# An antibody Fv against the DUF2218 domain-containing protein of Moraxella cuniculi

## The arginine pair and its surroundings

Two arginines, close together in helical sequence, gave this site its most distinctive feature: a positive patch that called for acidic partners. They belonged to the DUF2218 domain-containing protein from Moraxella cuniculi, and the binder was an antibody Fv with a heavy chain (HC) and a light chain (LC). Structures and outcomes alike were computed, not measured, so whether any candidate really binds is unknown.

Target sequence: MSQAVITTTDGLRIAKRLTNHWQHKFQISSLGDTGFVVHFPSAEVVLLPSADALQVEIRPVEGGSEPMDLAKLQSVVASHIDRMAGEVFDYQWHDA

Starting template, HC and LC: VH: QVQLVQSGAEVKKPGSSVKVSCKASGGNFKNSVISWVRQAPGQGLEWMGWIRVYAGETNYAQKFQGRVIITADESSNTAYMELNSLKSEDTAVYYCAKPSKPRRDSSGRLHPYRQFIWGQGTMVTVSS VL: DIVLTQTPLSLPVSLGDQASISCRSSQSLVDSDGVTFLHWYLQKPGQSPKLLIYKASNRASGVPDRFSGSGSGTDFTLKISRVEAEDLGVYFCSQTLQPPDVTFGAGTKLELK

This is the structural model for those sequences.
């Protein structure tokens, strides 16, 4: 599992834009009132917005259809968040 | 506070290469995107490319594709930009830059947009 | 690549004047949410660029009210209602429609007559 917390006032908007973008390709699950799970073939990407943050978790899927490439997934998630925000964030990934 | 300290000025001949270093201190280098931008004398800013350090992922502006190589060394917190086949029109100040840390005002409100932290610049002169 | 065209390239002013700088983009900088990814920077001599306006019209922290940004789509304007000596320098527009990719305008030098 890997996670990062992005400090932003725009977390909910970013999460909604990401899920709207990815819903055409992946299954999206709700998590509580404002959270989402994006189901990639090898991982679940969990989006947990709050007033001043967007928490992102990348969780491996046991028995997934493809091996997880964590560095690539981190890069894909980071680039899409940056695009939805129109700015570049530092992603301090903590790998468990 | 994060600082980006670049290598010193260089004078090069046409056809040679230059490699400019950018050392980060006081911050989290491996989780950063490091961008490279140049500015010819009296001219505007010109983006060259970036590296996402932890992934080793790079992207180069079309103008520099094939001549620029951007790398990073996590152990020394240093990014590098190498420009090959130098011409006189490559004479410029070369900057590295990265996103700033989030900041809050005195009331605890988060500043809503991040600025870049810039290196001091490295003058590269290409003379015949 | 997205091309940003600034006019004028040089803008001589007297202190206290109103100044207006234009930036035109080769393509729309508005995304599907209606958010505009056009920004303005000031570079003073010997300094790195500093953010003034982000997302077309929002002032960055510490930027005085005399600075305002407007426009949408492909045409954008930065206005300074009363130019002060600290405002002199080169103004750049910039776009981040596909970050971290970025492009810049050629700049507008705001200088004393």
């Amino acid at each position: 599992m890997s996670q990062a917390v992005i400090t932003t006032t725009d977390g909910l908007r970013i999460a909604k834009r990401l899920t709207n973008h990815w819903q055409h390709k992946f299954q999206i699950s709700s998590l509580g009132d404002t959270g989402f799970v994006v189901h990639f073939p090898s991982a679940e990407v969990v989006l947990l917005p709050s007033a001043d943050a967007l928490q992102v978790e990348i969780r491996p899927v046991e028995g997934g259809s493809e091996p997880m490439d964590l560095a690539k997934l981190q890069s894909v998630v980071a680039s899409h968040i940056d695009r939805m925000a129109g700015e570049v964030f530092d992603y301090q990934w903590h790998d468990a | 506070q994060v600082q980006l300290v670049q290598s010193g000025a260089e004078v090069k001949k046409p056809g040679s290469s230059v490699k400019v270093s950018c050392k980060a201190s006081g911050g989290n280098f491996k989780n950063s995107v490091i961008s490279w931008v140049r500015q010819a004398p009296g001219q505007g800013l010109e983006w060259m490319g970036w590296i996402r350090v932890y992934a080793g992922e790079t992207n180069y502006a079309q103008k520099f594709q094939g001549r620029v190589i951007i790398t990073a060394d996590e152990s020394s917190n240093t990014a590098y930009m190498e420009l090959n086949s130098l011409k006189s029109e490559d004479t410029a100040v070369y900057y590295c830059a990265k996103p700033s840390k989030p900041r809050r005002d005195s009331s605890g409100r988060l500043h809503p947009y991040r600025q870049f932290i810039w290196g001091q610049g490295t003058m590269v002169t290409v003379s015949s | 690549d997205i091309v940003l065209t600034q006019t004028p390239l040089s803008l001589p002013v007297s202190l206290g004047d109103q100044a207006s700088i234009s930036c035109r983009s080769s393509q729309s900088l508005v995304d599907s949410d209606g958010v505009t990814f056009l920004h303005w920077y000031l570079q003073k001599p010997g300094q790195s660029p500093k953010l003034l306006i982000y997302k077309a019209s929002n002032r960055a922290s510490g930027v005085p009210d005399r600075f305002s940004g407007s426009g949408s789509g492909t045409d954008f304007t930065l206005k300074i209602s009363r130019v002060e000596a600290e405002d002199l320098g080169v103004y750049f527009c910039s776009q981040t429609l596909q970050p971290p990719d970025v492009t810049f305008g050629a700049g507008t030098k705001l200088e004393l007559k």

Numbering ran sequentially along each chain. The arginines were target Arg13 and Arg17, faced in the starting model by LC Asp31 and LC Asp33. The heavy chain covered the rest of the site: HC Arg52 paired with target Asp82, HC Arg104 with target Asp52, and HC Lys98 with target Asp90. CDR-H3 also lay along target Thr7 to Thr9 and Glu87 to Phe89.

## CDR-H3 against Thr7, Asp52 and Glu87

The first candidate combined HC R104Y + HC Y113N + LC T96N. Binding to the target under this set was predicted to be badly impaired, and the template stayed as it was. Arg104 had formed a salt bridge with target Asp52, Tyr113 had hydrogen-bonded to the backbone of Gly86 and packed against Glu87, and LC Thr96 had also bonded to the Gly86 backbone. The mutant complex could not be placed reliably, so its contacts are unknown. One likely factor was that tyrosine has no positive charge to offer Asp52, but the three mutations could not be told apart.

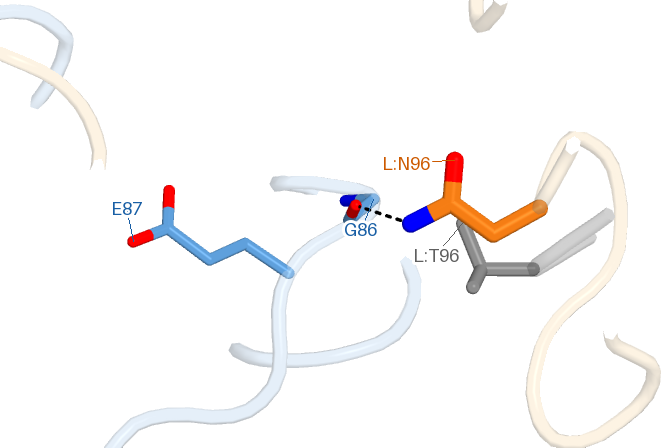
LC T96N, with the old side chain in gray, the new one in orange, and target Gly86 and Glu87 in blue. These views use one predicted model apiece and draw its polar contacts as dashes; only those that persist from model to model count as bonds in the text.

Next came HC R114K alone. With this mutation introduced, the model pointed to looser binding, and the template was kept. The Arg114 side chain had bonded to the backbone of target Thr7 and lain against Phe89, while its own backbone bonded to Glu87. No trustworthy position emerged for the lysine. Since lysine keeps the positive charge, charge alone was probably not enough here; arginine's broader hydrogen-bonding group may have mattered.

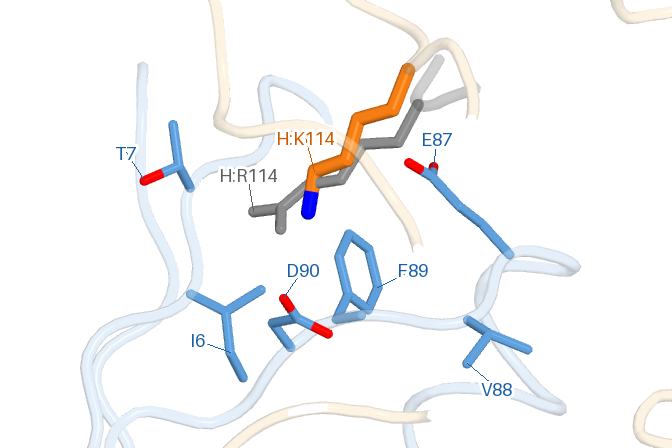
HC R114K, drawn with target Thr7, Glu87 and Phe89 among the neighboring residues.

The following candidate carried HC L110G + HC R114N + LC K55R. For this variant, binding was expected to be weaker than the template's, which remained in place. Leu110 had packed across target Thr7, Thr8, Thr9 and Asp52; Arg114 had the role described above; and the LC Lys55 side chain had bonded to the Ala85 backbone, despite sitting near the like-charged Arg13. The new contacts were not resolved. Glycine has no side chain with which to cover the threonines, a plausible part of the loss, though no single mutation can be blamed.

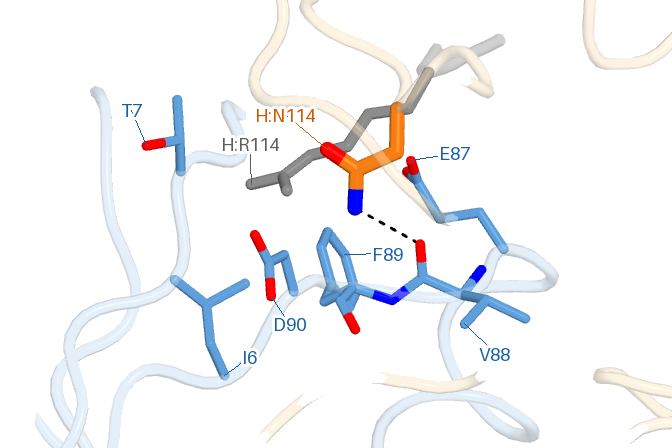
HC R114N, drawn with target Thr7, Glu87 and Phe89 among the neighboring residues.

HC R114Y was then looked at by itself. Predicted call: reduced binding, with the template unchanged. The same arginine contacts with Thr7, Glu87 and Phe89 were at stake, and again the modelled complex was too uncertain to show what replaced them. Tyrosine brings size and an aromatic ring but no positive charge, and these apparently did not make up for the arginine.

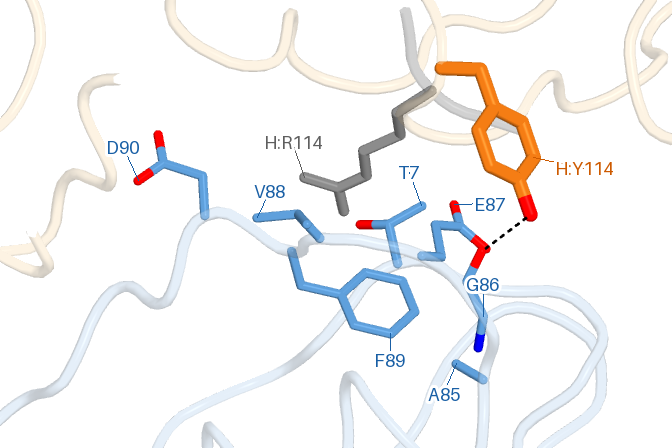
HC R114Y, drawn with target Thr7, Glu87 and Phe89 among the neighboring residues.

## The light-chain loops and the Asp82 side

Summary line: LC F37Y and binding to the target. Predicted direction: downward, so the mutation was not carried forward. Phe37, in CDR-L1, had packed against target Ala85 and Gly86. Where the tyrosine settled could not be read with confidence. The change adds only a hydroxyl to the ring, so a polar group may have been unwelcome against this small, largely nonpolar patch.

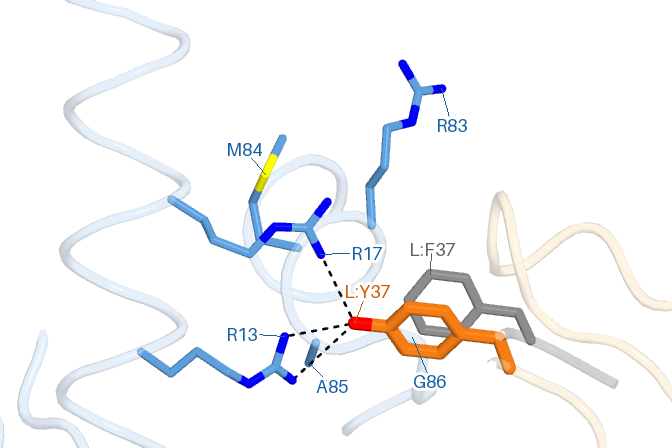
LC F37Y, drawn with target Ala85 and Gly86 among the neighboring residues.

The next candidate joined HC R52H + HC R104E + LC L97V. Carrying them, the binder was predicted to attach far less firmly, and the template held. Arg52 had paired with target Asp82 and packed on Ser75, Arg104 had paired with Asp52, and LC Leu97 had made only a marginal contact with Arg83. The model offered no clear view of the new arrangement. R104E would set a negative charge near the negative Asp52, a likely source of repulsion, although the mutations were not tested separately.

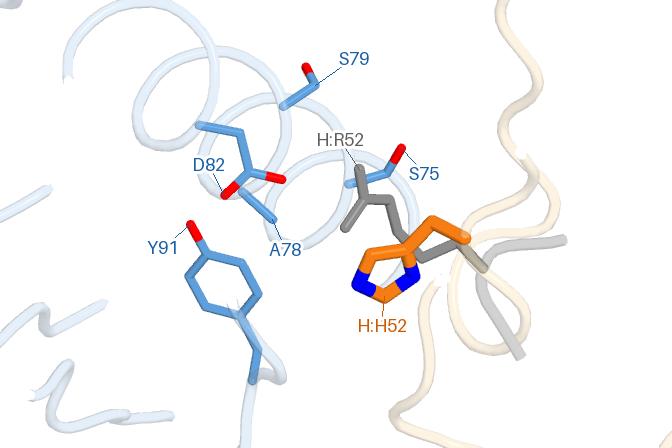
HC R52H, drawn with target Ser75, Asp82 and Tyr91 among the neighboring residues.

Then HC P112N + LC Q98N + LC V102T were tried together. Binding under this trio was predicted to be greatly improved, and all three became part of the template. Pro112 had only grazed target Thr9 and Glu87; Asn112 made similarly light contact with Thr8, Thr9, Asp10 and Glu87. LC Asn98 touched Arg83 less than Gln98 had, and LC residue 102 had no steady contact before or after. Elsewhere, the Arg52 side chain gained a bond to the Phe89 backbone and packed on Tyr91, and LC Pro99 reached Glu87, while HC Pro99 lost Val88 and Leu110 lost Thr8. A polar asparagine may suit the polar surroundings of position 112, but the gain belongs to the trio as a whole.

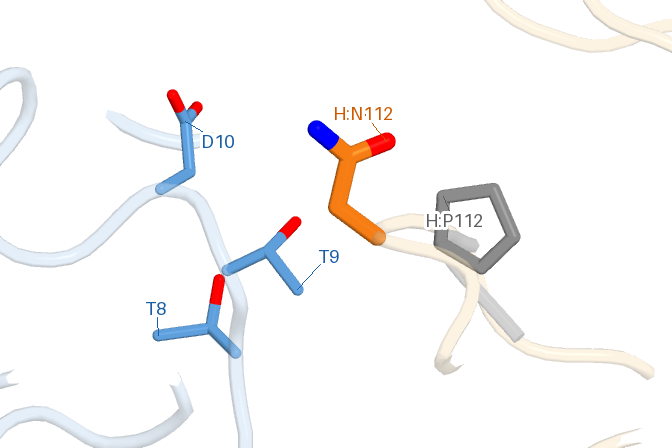
HC P112N, drawn with target Thr8, Thr9 and Asp10.

## CDR-H1 along Asp90 to Gln92, and the light-chain edge

HC S32T was tested on the new template. With it introduced, the model indicated much looser binding, and the mutation was dropped. Ser32 had brushed target Asp90, whereas Thr32 formed a hydrogen bond with it. Arg52 also gained packing on Ala78 but lost its bond to the Phe89 backbone, and Asn31 no longer packed on Tyr91. The extra methyl group may have disturbed this closely fitted region, with the new bond failing to compensate.

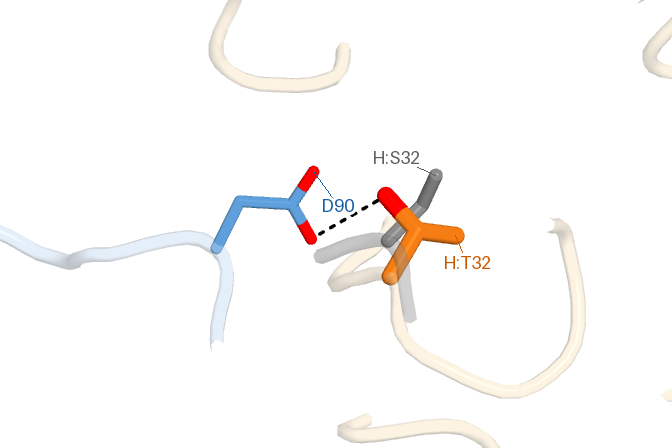
HC S32T, drawn with target Asp90.

LC D101S followed. For this variant, binding was expected to be stronger than the template's, and the serine was carried forward. Neither Asp101 nor Ser101 had a steady target contact, and no other contact changes were seen. The contacts therefore do not explain the gain.

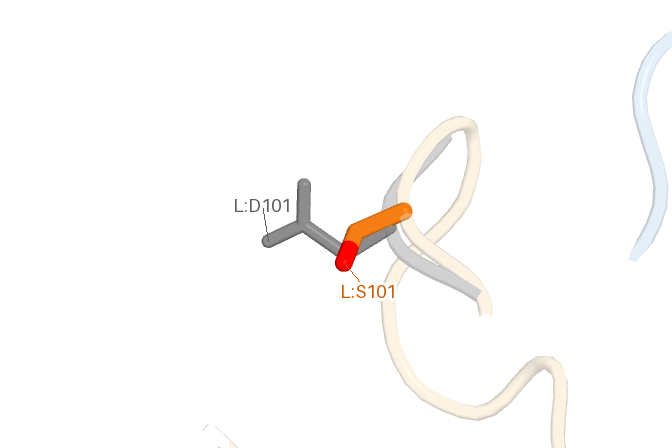
LC D101S, with no target residue close enough to be drawn.

The next set was HC N28R + HC R114Y + LC D33Y. Predicted call: binding strongly reduced, leaving the template as it stood. Arg28 packed on target Gln92, which Asn28 had only grazed. Tyr114 packed on Gly86 and Glu87 but lost the arginine's bonds to Thr7 and Glu87. LC Tyr33 still packed on Arg13 and Arg17, without Asp33's salt bridge to Arg13. Val33 and Arg52 also lost bonds to Asp90 and Phe89. An uncharged tyrosine cannot replace the aspartate's charge pairing, which probably contributed, but the three effects remain entangled.

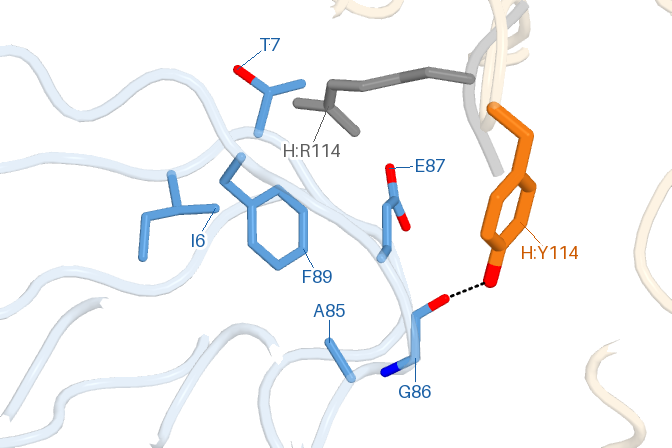
HC R114Y in the later template, drawn with target Thr7, Gly86, Glu87 and Phe89 among the neighboring residues.

Summary line: HC N31Y + HC N112H + LC N98W and binding to the target. Predicted direction: sharply downward, with none of the three retained. Asn31 had packed on target Tyr91 and Gln92, while HC Asn112 and LC Asn98 had made only light contacts. The resulting pose was not dependable. All three replacements were larger and ring-bearing, so crowding is a reasonable guess, but no more than that.

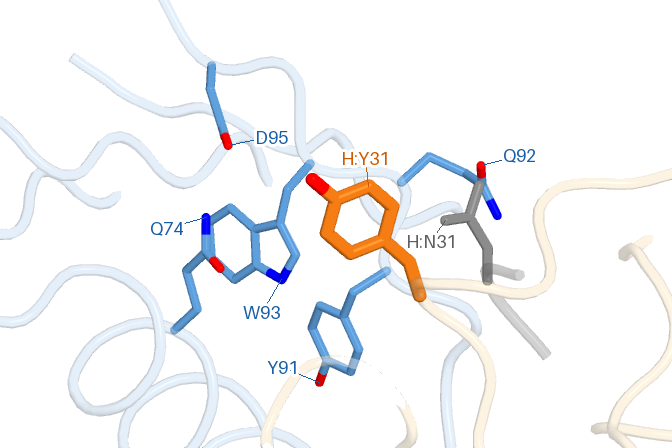
HC N31Y, drawn with target Tyr91 and Gln92 among the neighboring residues.

## CDR-H2 at Asp82 and the central contacts

With HC R52I, the binder was predicted to attach far less firmly, and the template kept its arginine. Arg52 had paired with target Asp82, bonded to the Phe89 backbone and packed on Tyr91. Ile52 packed on Arg83 instead, in a differently placed complex. Isoleucine has no charge to pair with Asp82, which probably helped undo the original arrangement.

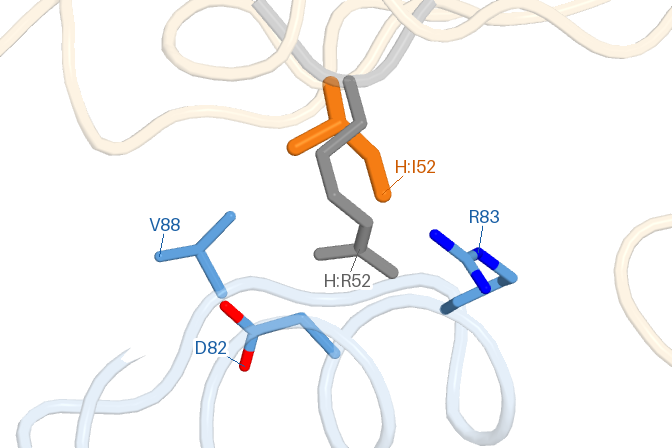
HC R52I, with the old binder laid onto the new pose and target Asp82, Arg83 and Val88 drawn.

LC T96K was tried next. Binding was predicted to be severely impaired, and the template was unchanged. The Thr96 side chain had bonded to the target Gly86 backbone; Lys96 merely grazed that residue. HC Asn112 gained a bond to Thr8 and Arg114 a salt bridge with Glu87, but Arg114's backbone bond and Tyr113's packing, both to Glu87, disappeared. The longer lysine was probably a poor fit where a compact threonine had sat.

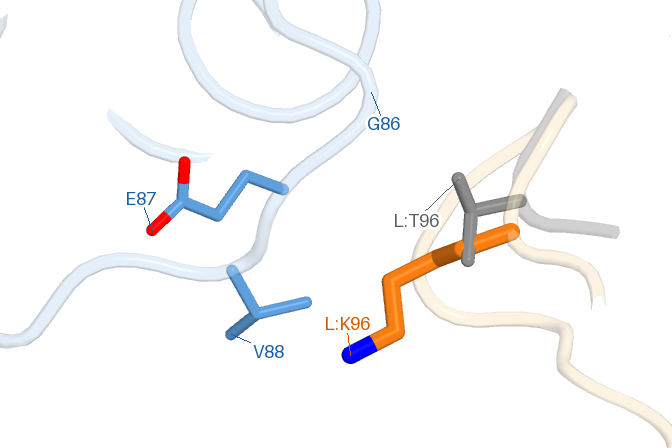
LC T96K, drawn with target Gly86, Glu87 and Val88.

Another candidate combined HC V33I + HC R104H + LC K55Y. With these introduced, the model pointed to much looser binding, and the template stayed. Val33 had packed on target Val88 and made a backbone bond to Asp90, Arg104 had paired with Asp52, and LC Lys55 had paired with Asp10 in this template. The replacement contacts could not be determined. Histidine is usually only weakly charged and tyrosine is neutral, so both salt bridges were probably weakened or lost, though the share of each mutation is unknown.

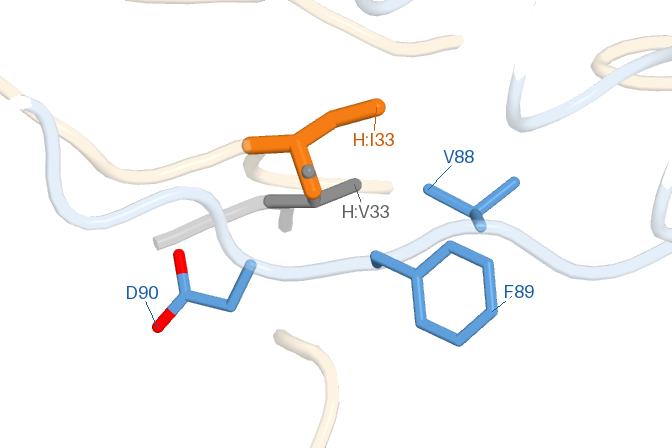
HC V33I, drawn with target Val88, Phe89 and Asp90.

For the HC P102D variant, binding was expected to be far weaker than the template's, and proline was retained. Pro102 had packed on target Thr7, while Asp102 had no steady contact. Neighboring Arg103 moved in, bonding to the Thr7 backbone and pairing with Glu87, as Arg114 lost its bonds to both residues and Val33 lost its bond to Asp90. The exchange of one arginine for another apparently did not compensate for the disruption.

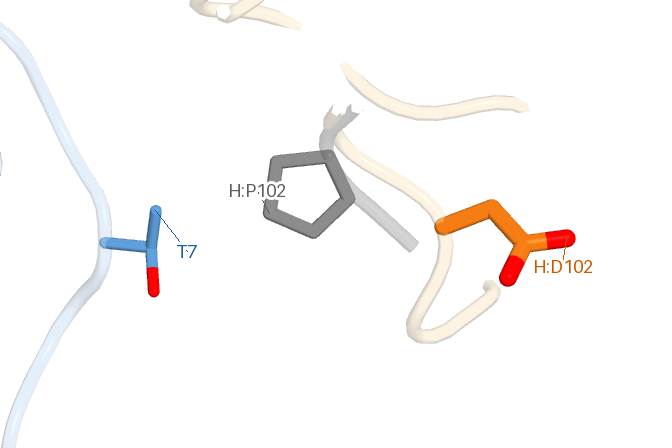
HC P102D, drawn with target Thr7.

HC R104I + HC Y113H + HC R114A were looked at together. Predicted call: a large reduction in binding, with no change to the template. Ile104 packed on target Thr7 and Asp52 but lost the salt bridge, His113 only skimmed Glu87, and Ala114 kept the backbone bond to Glu87 without the side-chain bond to Thr7. Arg52 also lost its contacts with Phe89 and Tyr91. Alanine is too short to replace arginine's reach, a likely contributor among three inseparable changes.

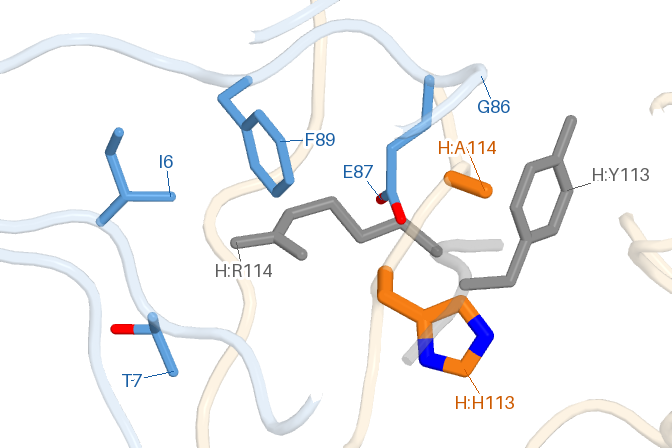
HC Y113H and HC R114A, drawn with target Thr7, Gly86, Glu87 and Phe89 among the neighboring residues.

## The final template

The overall best candidate carried HC P112N + LC Q98N + LC V102T + LC D101S, and was predicted to bind far better than the start.

Final design, HC and LC: VH: QVQLVQSGAEVKKPGSSVKVSCKASGGNFKNSVISWVRQAPGQGLEWMGWIRVYAGETNYAQKFQGRVIITADESSNTAYMELNSLKSEDTAVYYCAKPSKPRRDSSGRLHNYRQFIWGQGTMVTVSS VL: DIVLTQTPLSLPVSLGDQASISCRSSQSLVDSDGVTFLHWYLQKPGQSPKLLIYKASNRASGVPDRFSGSGSGTDFTLKISRVEAEDLGVYFCSQTLNPPSTTFGAGTKLELK

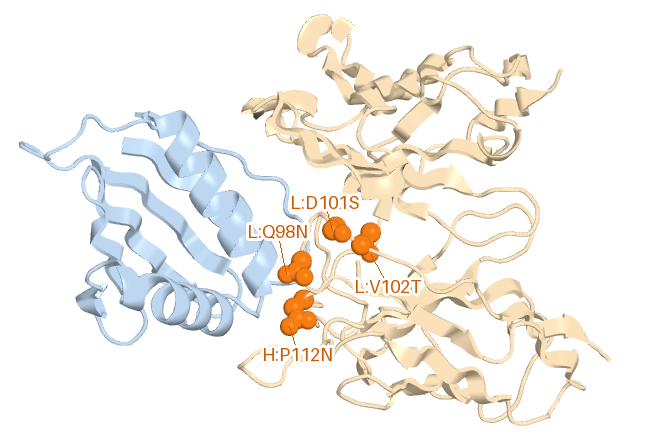
The whole final complex, with the target in pale blue, the binder in pale orange, and the side chains that differ from the start as orange spheres.

## What this target wants from a binder

The predictions favored arginine at HC 114, beside target Thr7, Glu87 and Phe89: lysine and tyrosine each lost there alone, and asparagine and alanine lost in combinations. They also favored arginine at HC 52, facing Asp82; isoleucine failed alone and histidine in a set. Arginine at HC 104, facing Asp52, looked valuable too, but every replacement there came with other mutations.

Small, well-fitted side chains were favored at HC 32 and LC 96, where threonine lost at the first and lysine at the second. Proline at HC 102 and phenylalanine at LC 37 suited their nonpolar packing roles better than the aspartate and tyrosine tried. An acid at LC 33 made sense against Arg13, though its replacement was never isolated.

The gains came from positions with little or no direct contact. Serine was favored over aspartate at LC 101 for reasons the contacts do not show, while the asparagines at HC 112 and LC 98 and the threonine at LC 102 were supported only as a group. For a new binder, the predictions favored keeping positive charges opposite Asp52 and Asp82 and negative ones opposite Arg13 and Arg17, and avoiding swaps that trade those pairings for bulk alone.